Side-chain changes in a minibinder against a Mytilus C-type lectin domain

The target is a C-type lectin domain-containing protein from the mussel Mytilus, and the sequence used may represent one domain of it. Its binding site combines strands with surrounding loops and presents aromatic, acidic and neutral polar side chains. All structures here are model-generated, and all effects on binding are predicted by scoring them, not measured.

Target sequence: MLRLCHVRFALFLIANLDRVRTECPLGWQHYNNSCYFFSSESLNWYLAQSACRGHDARLAEIETKDRQDYITDLAKRFNHYNYWIGGRDDIIESRWIWSSTDKLLTYTNWGPNEPNGGTGENCLSMYAPWTWQWYDMTCSASQQFICEKNFHNSEEIIG

Starting binder sequence: QYPPRSPEQRALMREALKLQNRMVAIERQHGGNLTPEAQAEFDKLKAALEKVMEQSRELPAAQ

Co-folded model of the target and the binder:
């Protein structure tokens, strides 16, 4: 009897923690008012953005050091080496913006001598050998990606 | 102000992409339940990827 109650409590706690403590879908990681998804699939930047939009999300837009540190800690736990995120400079070279808001990057986490791809590399990625610092890459490359959704906008998230 | 990446750094990053994408394809093809042959190929690719990442980490910035 005591063993059965213990097992039921453990299963109950796990299930309730998933549902009560976060509004993030199963497999998404909670941070403040955001949910993050680290893909196991590789796509070019445009298809990655489209895949995120299919989940009512966007490629991650990392605007603070604290958010970058959280994402870096999680990325170290996956057996991956890069991730697309939502930055671009294809309108004006060297003028990097977050693609969903058209805001200029203010916080940056560039790797050594980055960005240095010139007009041929207009999409933003993170690179494991540089402890997930950023670099510019050809948007047509297939890479894994990070989606972000805002939990506060529940009317648009409930599908 | 953006010196180009060295040809060597670009080659390492392209090789890493190729290796990672091959590993992803193997896992997807087998649903995470790899045959002995697929597991052997996966492990070989993983070892090669780890070497490429170390080389990339140790390579100085271009110019």
């Amino acid at each position: 009897m005591l063993r059965l109650c213990h097992v039921r409590f453990a299963l109950f706690l796990i299930a309730n923690l998933d549902r009560v403590r976060t509004e993030c879908p199963l497999g998404w990681q909670h941070y403040n008012n955001s949910c993050y998804f680290f893909s196991s699939e590789s796509l070019n930047w445009y298809l990655a953005q489209s895949a995120c939009r299919g989940h009512d999300a966007r490629l991650a837009e990392i605007e603070t050091k604290d958010r970058q540190d959280y994402i870096t800690d999680l990325a170290k736990r996956f057996n991956h080496y890069n991730y697309w995120i939502g930055g671009r400079d294809d309108i004006i070279e060297s003028r990097w913006i977050w693609s969903s808001t058209d805001k200029l990057l203010t916080y940056t986490n560039w790797g050594p001598n980055e960005p240095n791809g010139g007009t041929g590399e207009n999409c933003l990625s993170m690179y494991a050998p540089w402890t997930w610092q950023w670099y510019d890459m050809t948007c047509s490359a297939s890479q894994q990606f990070i989606c972000e959704k805002n939990f506060h906008n529940s009317e648009e998230i409930i599908g | 102000q953006y010196p180009p990446r060295s040809p060597e750094q670009r080659a390492l990053m392209r090789e890493a992409l190729k290796l990672q994408n091959r590993m992803v394809a193997i896992e997807r093809q087998h649903g995470g339940n790899l045959t002995p042959e697929a597991q052997a190929e996966f492990d070989k690719l993983k070892a090669a990827l780890e070497k490429v990442m170390e080389q990339s980490r140790e390579l100085p910035a271009a110019q």

The 63-residue binder meets the target through an N-terminal loop and two helices. Each candidate is made from, and compared with, the best design so far, called the parent sequence.

The first candidate, Q9→H + A62→R, changes a helix 1 glutamine that grazes target W130 and a helix 2 alanine that grazes target N113. It ranks worse than the parent sequence. The model cannot place it reliably on the target, and such marginal original contacts do not explain why.

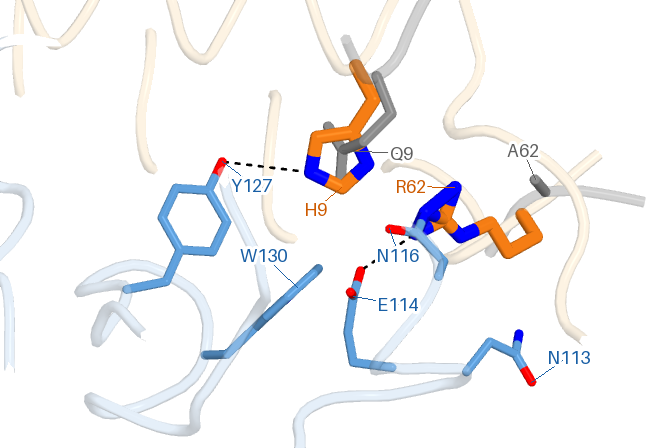
Q9→H + A62→R near target N113, E114 and W130, with old side chains in gray, new ones in orange and target residues in blue. Throughout, dashed lines are the polar contacts of just the one model drawn; only those that persist from model to model count as bonds in the text.

In M53→I + A61→Y, both on helix 2, the methionine rests against target Y81, A128 and P129, while the alanine scarcely reaches target N113. This candidate is inferior by the score and has no dependable binding geometry. Branched isoleucine may fit that surface less well than flexible methionine, although the tyrosine could also be responsible.

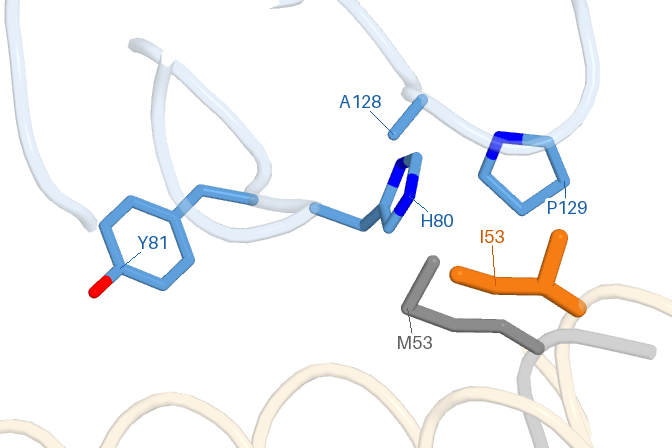
M53→I beside target H80, Y81, A128 and P129.

R5→I + A62→S replaces the peripheral A62 and a loop arginine that forms salt bridges with target E114, E121 and D136, along with hydrogen bonds to target N116 and the D136 backbone. By the model, the candidate is less likely to bind. Its placement is uncertain, plausibly because isoleucine offers the acidic cluster neither charge nor side-chain hydrogen bonds.

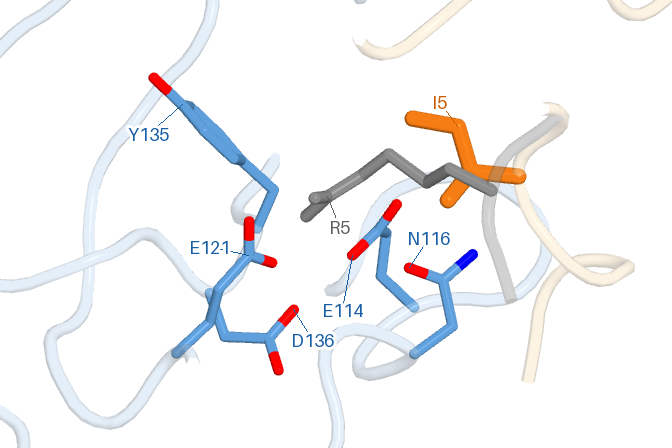
R5→I, superimposed on the parent pose, with target E114, E121 and D136.

Y2→N + V24→I alters a loop tyrosine lying against target N116 and a helix 1 valine in faint contact with target S40, E41, S42 and Q144. The pair is predicted to stabilize the complex and enters the parent sequence. Binder N2 hydrogen bonds to the backbone of target N113, E114 and P115, while binder I24 packs against target Q144. A small amide suits exposed backbone, and an extra methyl group extends the reach of the helix, so either may contribute.

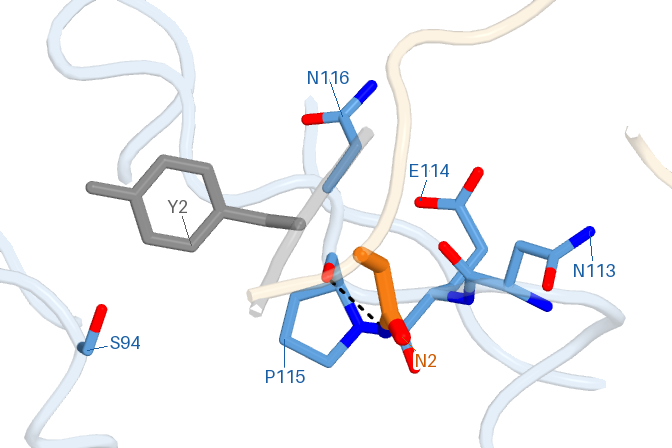
Y2→N alongside target N113, E114, P115 and N116.

M23→L + P60→K changes one residue in each helix, neither in consistent contact with the target. The candidate is far superior by the score and becomes the parent sequence. Binder L23 leans on target Y81, while binder K60 lies against target P112 and W130 and hydrogen bonds to Q133. Lysine suits such a site, offering a hydrocarbon stem to the rings and an amine to the amide. Removing proline may also steady helix 2. Among other shifts, binder Q20 exchanges a hydrogen bond with the target Y81 backbone for bonds to target N82. The contributions of the two mutations cannot be separated.

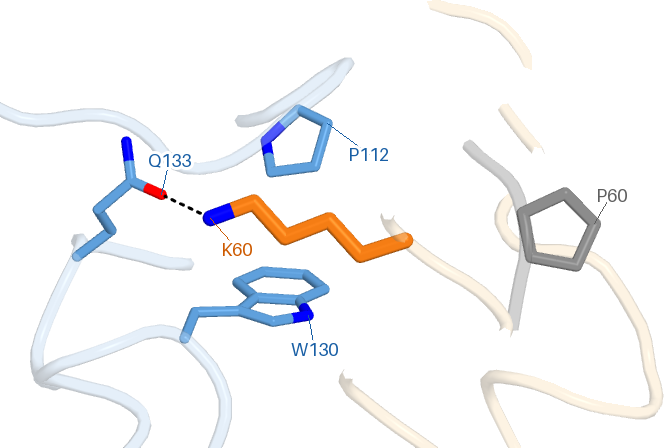
P60→K with target P112, W130 and Q133.

R5→K + R57→L exchanges the arginine at the acidic cluster and a helix 2 arginine that brushes target P129. It ranks far worse, and no reliable complex emerges. Lysine keeps the charge but lacks arginine's reach and broad hydrogen-bonding head, which may matter here, though position 57 changes too.

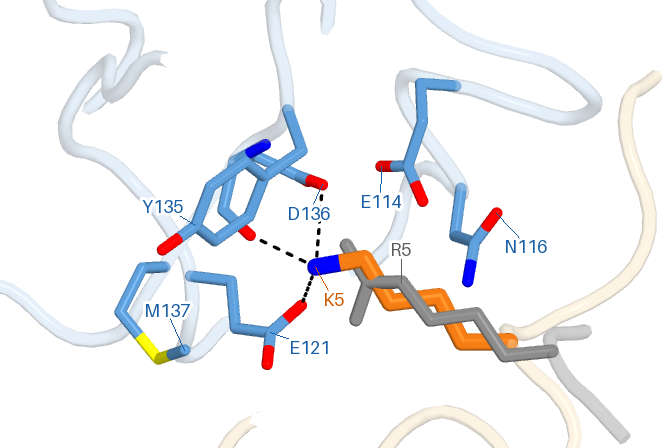
R5→K facing target E114, N116, E121 and D136.

In N2→F + M13→F, the asparagine hydrogen bonds to the target backbone from N113 to P115, and the helix 1 methionine sits among target Y127, W130 and Y135. The combination is predicted to destabilize the complex greatly. Binder F2 touches target N116 without those hydrogen bonds. Binder F13 keeps the aromatic neighbours and adds target M137, yet binder Q20 and L23 lose target N82 and Y81, respectively. The rigid ring may displace helix 1, compounding the loss in the loop.

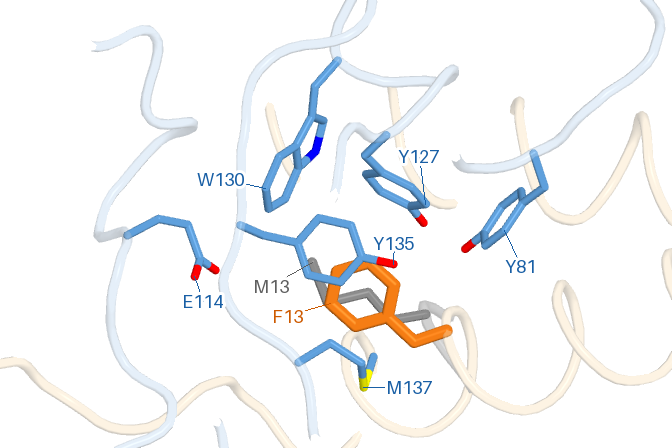
M13→F among target Y127, W130, Y135 and M137.

L17→F + L23→F enlarges two helix 1 leucines that contact target Q143 and Y81, respectively. The model finds this candidate much less likely to bind and cannot settle its orientation. One or both positions probably lack room for a phenyl ring.

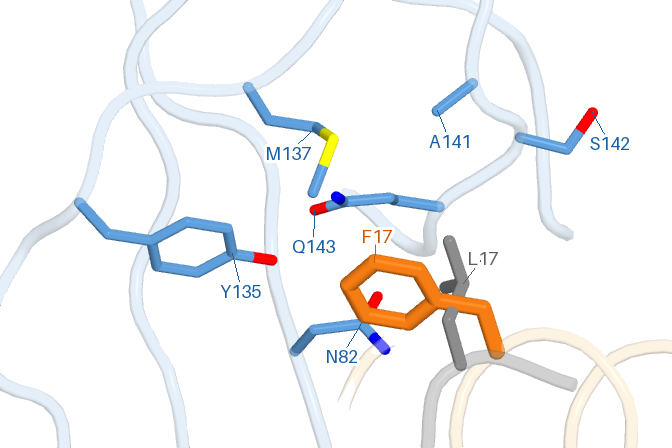
L17→F near target N82, M137 and Q143.

A16→K + S56→V replaces a helix 1 alanine that skims target Y127 and a helix 2 serine that hydrogen bonds to that tyrosine and touches target P129. The result is far inferior by the score, with no trustworthy pose. Valine cannot supply the serine's hydroxyl, and lysine may bring an unpaired charge into the interface; either could account for the decline.

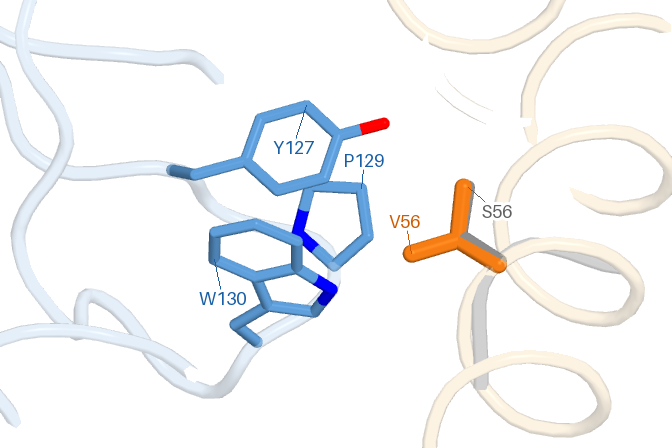
S56→V, overlaid on the parent pose, with target Y127, P129 and W130.

M13→W + L49→Q changes the methionine in the target's aromatic patch and a helix 2 leucine resting on target Y81. It ranks far worse, and its position on the target is unresolved. Tryptophan may overfill the patch, while polar glutamine is probably a poorer partner than leucine for a tyrosine ring.

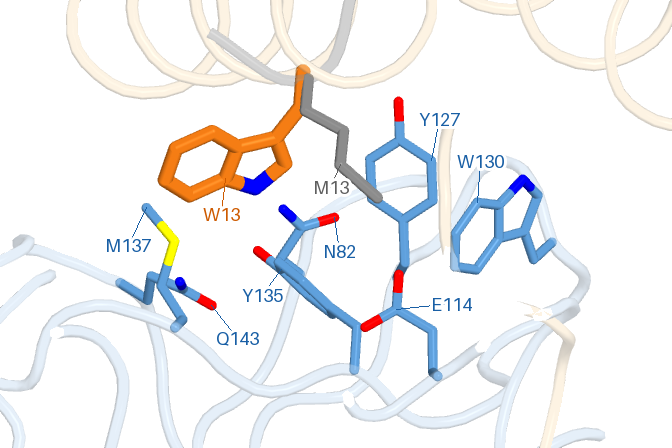
M13→W, placed on the parent pose, among target Y127, W130 and Y135.

In I24→N + K60→R, the isoleucine contacts target Y81 and Q144, and the lysine engages target P112, W130 and Q133. A large destabilization of the complex is predicted. Binder R60 preserves the lysine's contacts, whereas binder N24 trades its packing for a hydrogen bond to target S42, and binder L23 leaves target Y81. Lost hydrophobic cover on that tyrosine is the likelier cause, although neither mutation is tested alone.

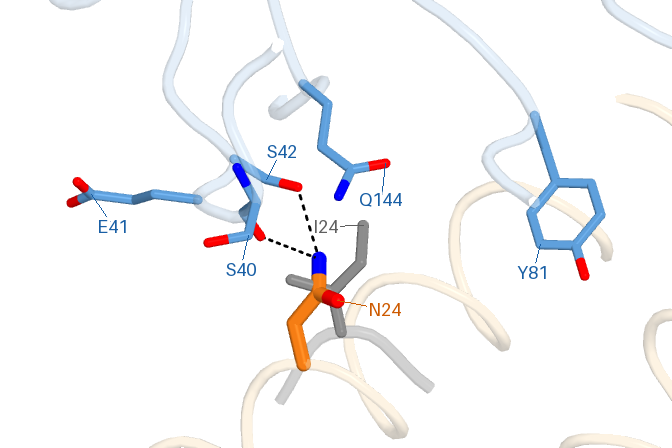
I24→N beside target S42, Y81 and Q144.

R10→Y replaces a helix 1 arginine with no persistent target contact. This single mutation makes binding much less likely, by the model. The tyrosine only grazes target E121, while binder N2 and Q20 lose hydrogen bonds to target N113 and N82, and binder L23 parts from target Y81. Direct contacts at position 10 do not explain the loss, but its positive charge may complement the acidic cluster from a distance.

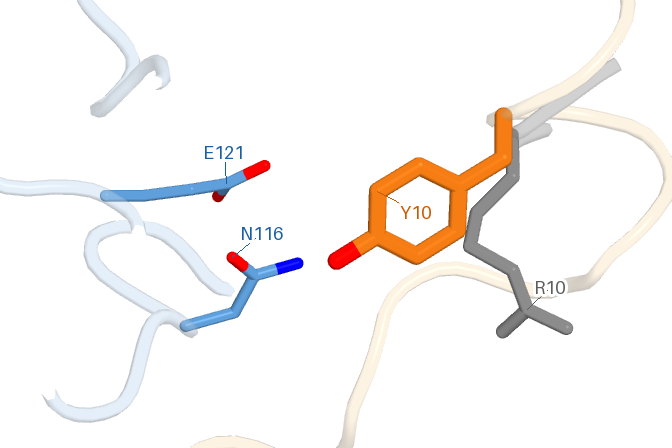
R10→Y with target N116 and E121.

P4→A removes a loop proline at the fringe of target N116. The candidate ranks about level with the parent sequence and is not carried forward. Alanine makes the same glancing contact, suggesting that the proline ring contributes little.

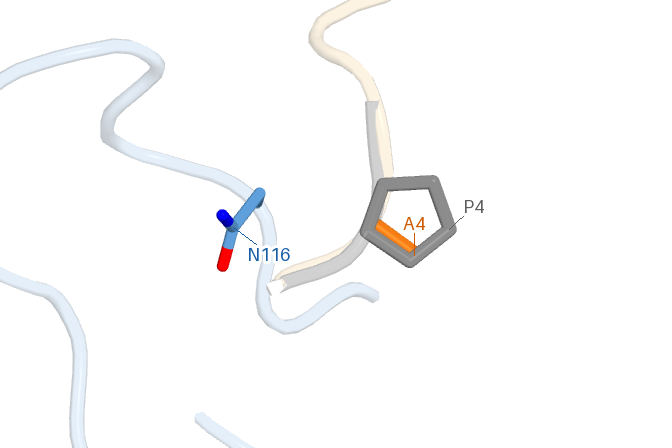
P4→A next to target N116.

P3→T + M13→Y alters the methionine in the aromatic patch and a loop proline that touches target N113 and hydrogen bonds through its backbone to target N116. By the score it is far inferior, and the model gives no firm placement. Like phenylalanine and tryptophan, tyrosine may be too bulky at position 13, although each comes with a second mutation.

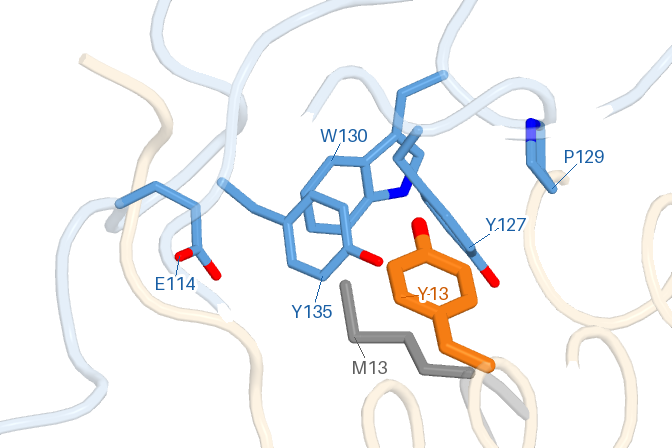
M13→Y, superimposed on the parent pose, with target Y127, W130 and Y135.

R5→H changes only the arginine that pairs with target E114, E121 and D136. It is predicted to destabilize the complex severely. Histidine hydrogen bonds to target E114 and touches W130, but the salt bridges disappear, as do the bonds from binder Q20 to target N82. A shorter, mostly neutral side chain appears unable to span the acidic cluster.

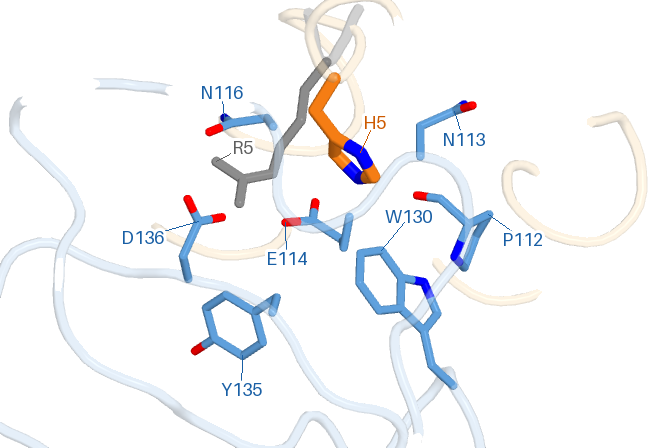
R5→H near target E114, N116, W130 and D136.

R5→T puts a small hydroxyl-bearing residue in place of the same salt-bridging arginine. The candidate ranks far worse. Threonine makes no lasting target contact, and binder N2 loses its hold on target N113 and P115. Binder R10 now reaches target E114 and N116, apparently without making up for the missing arginine.

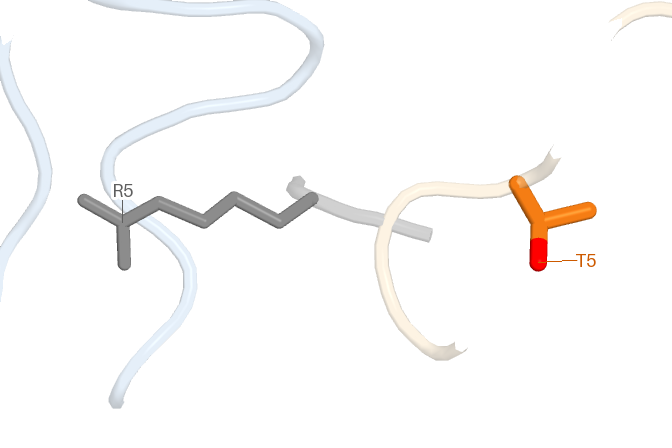
R5→T, with the parent binder laid onto the new pose and no target residue close enough to draw.

A16→D introduces a carboxylate where the helix 1 alanine only skims target Y127. The model judges this candidate more likely to bind, and it becomes the parent sequence. Binder D16 hydrogen bonds to target N82 and packs against Y127, although binder R28 stops packing against target E41. Aspartate seems to fill unused space while giving the target amide a partner.

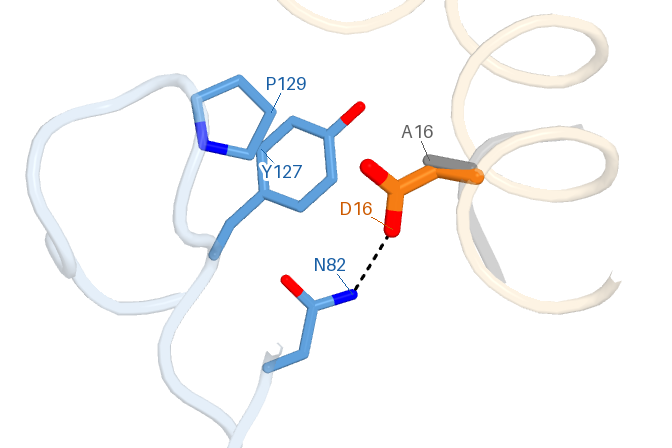
A16→D with target N82, Y127 and P129.

R5→H is then applied to the parent sequence carrying D16, in which the arginine still bridges to target E114, E121 and D136. It is far inferior by the score, this time without a credible pose. The gain at position 16 evidently does not relieve the dependence on binder R5.

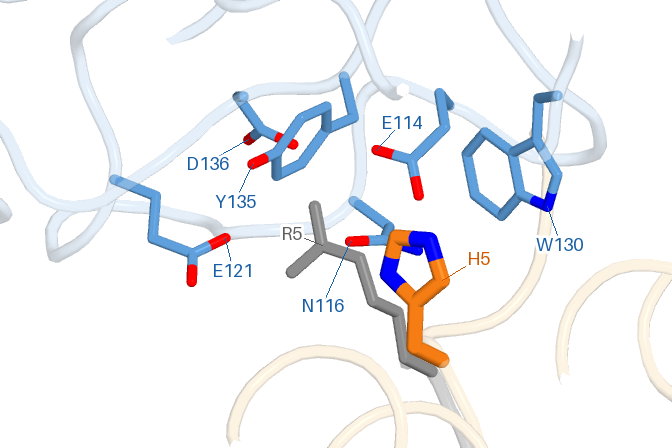
R5→H, overlaid on the parent pose, with target E114, E121 and D136.

D16→Y + M53→H replaces the aspartate contacting target N82 and Y127 and the methionine lying on target H80, A128 and P129. Predicted stability is essentially unchanged, so the parent sequence stands. Binder Y16 hydrogen bonds to the target H80 backbone and spreads across H80, N82, Y127, A128 and P129, while binder H53 retains only target P129. The tyrosine may be taking over surface that the methionine vacates, so that gains and losses cancel.

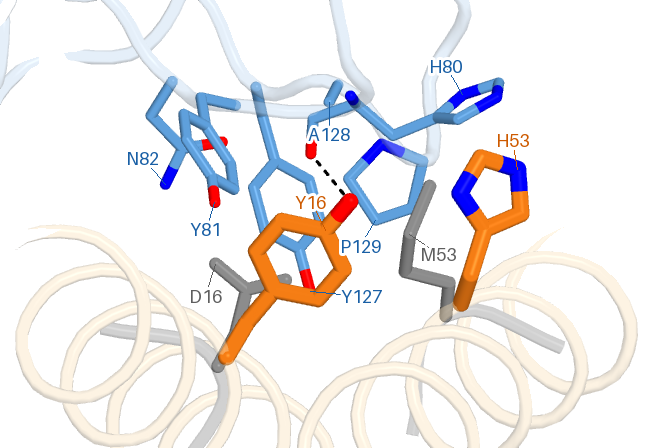
D16→Y + M53→H beside target H80, N82, Y127, A128 and P129.

The best design overall carries Y2→N + A16→D + M23→L + V24→I + P60→K. It ranks far better than the starting binder, and its interface is predicted with confidence.

Final binder sequence: QNPPRSPEQRALMREDLKLQNRLIAIERQHGGNLTPEAQAEFDKLKAALEKVMEQSRELKAAQ

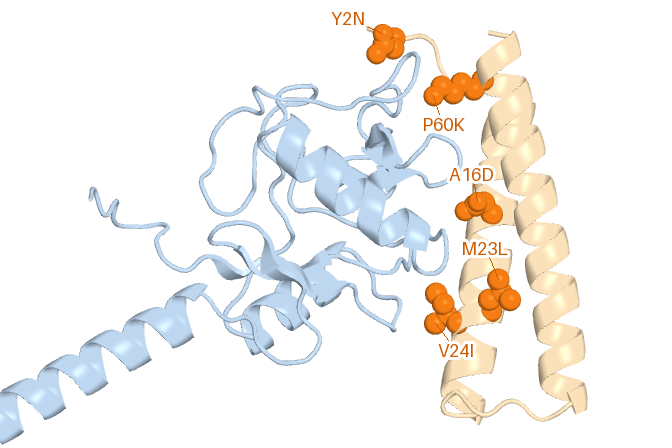
The final complex, with the target in pale blue, the binder in pale orange and side chains that differ from the start as orange spheres.

Against this target, the predictions most clearly favor arginine at binder position 5, facing target E114, E121 and D136. Every replacement tried ranks worse, including histidine and threonine on their own. They also favor keeping binder R10 nearby despite its lack of steady contact, and a small amide at position 2 to meet the target backbone from N113 to P115.

Along the helices, the predictions favor aliphatic side chains against the target's rings: binder M13 at target Y127, W130 and Y135, binder L23, I24 and L49 around target Y81, and binder M53 at target H80 and P129. Polar partners border this core, with binder D16 and Q20 at target N82, binder N21 at target S42, binder S56 at target Y127 and binder K60 at target Q133. Position 16 also accepts tyrosine when paired with histidine at 53. The changes to avoid, on the less certain evidence of paired mutations, are aromatic rings at binder positions 13, 17 and 23, polar replacements at 24 and 49, and lysine at 16 combined with loss of the hydroxyl at 56.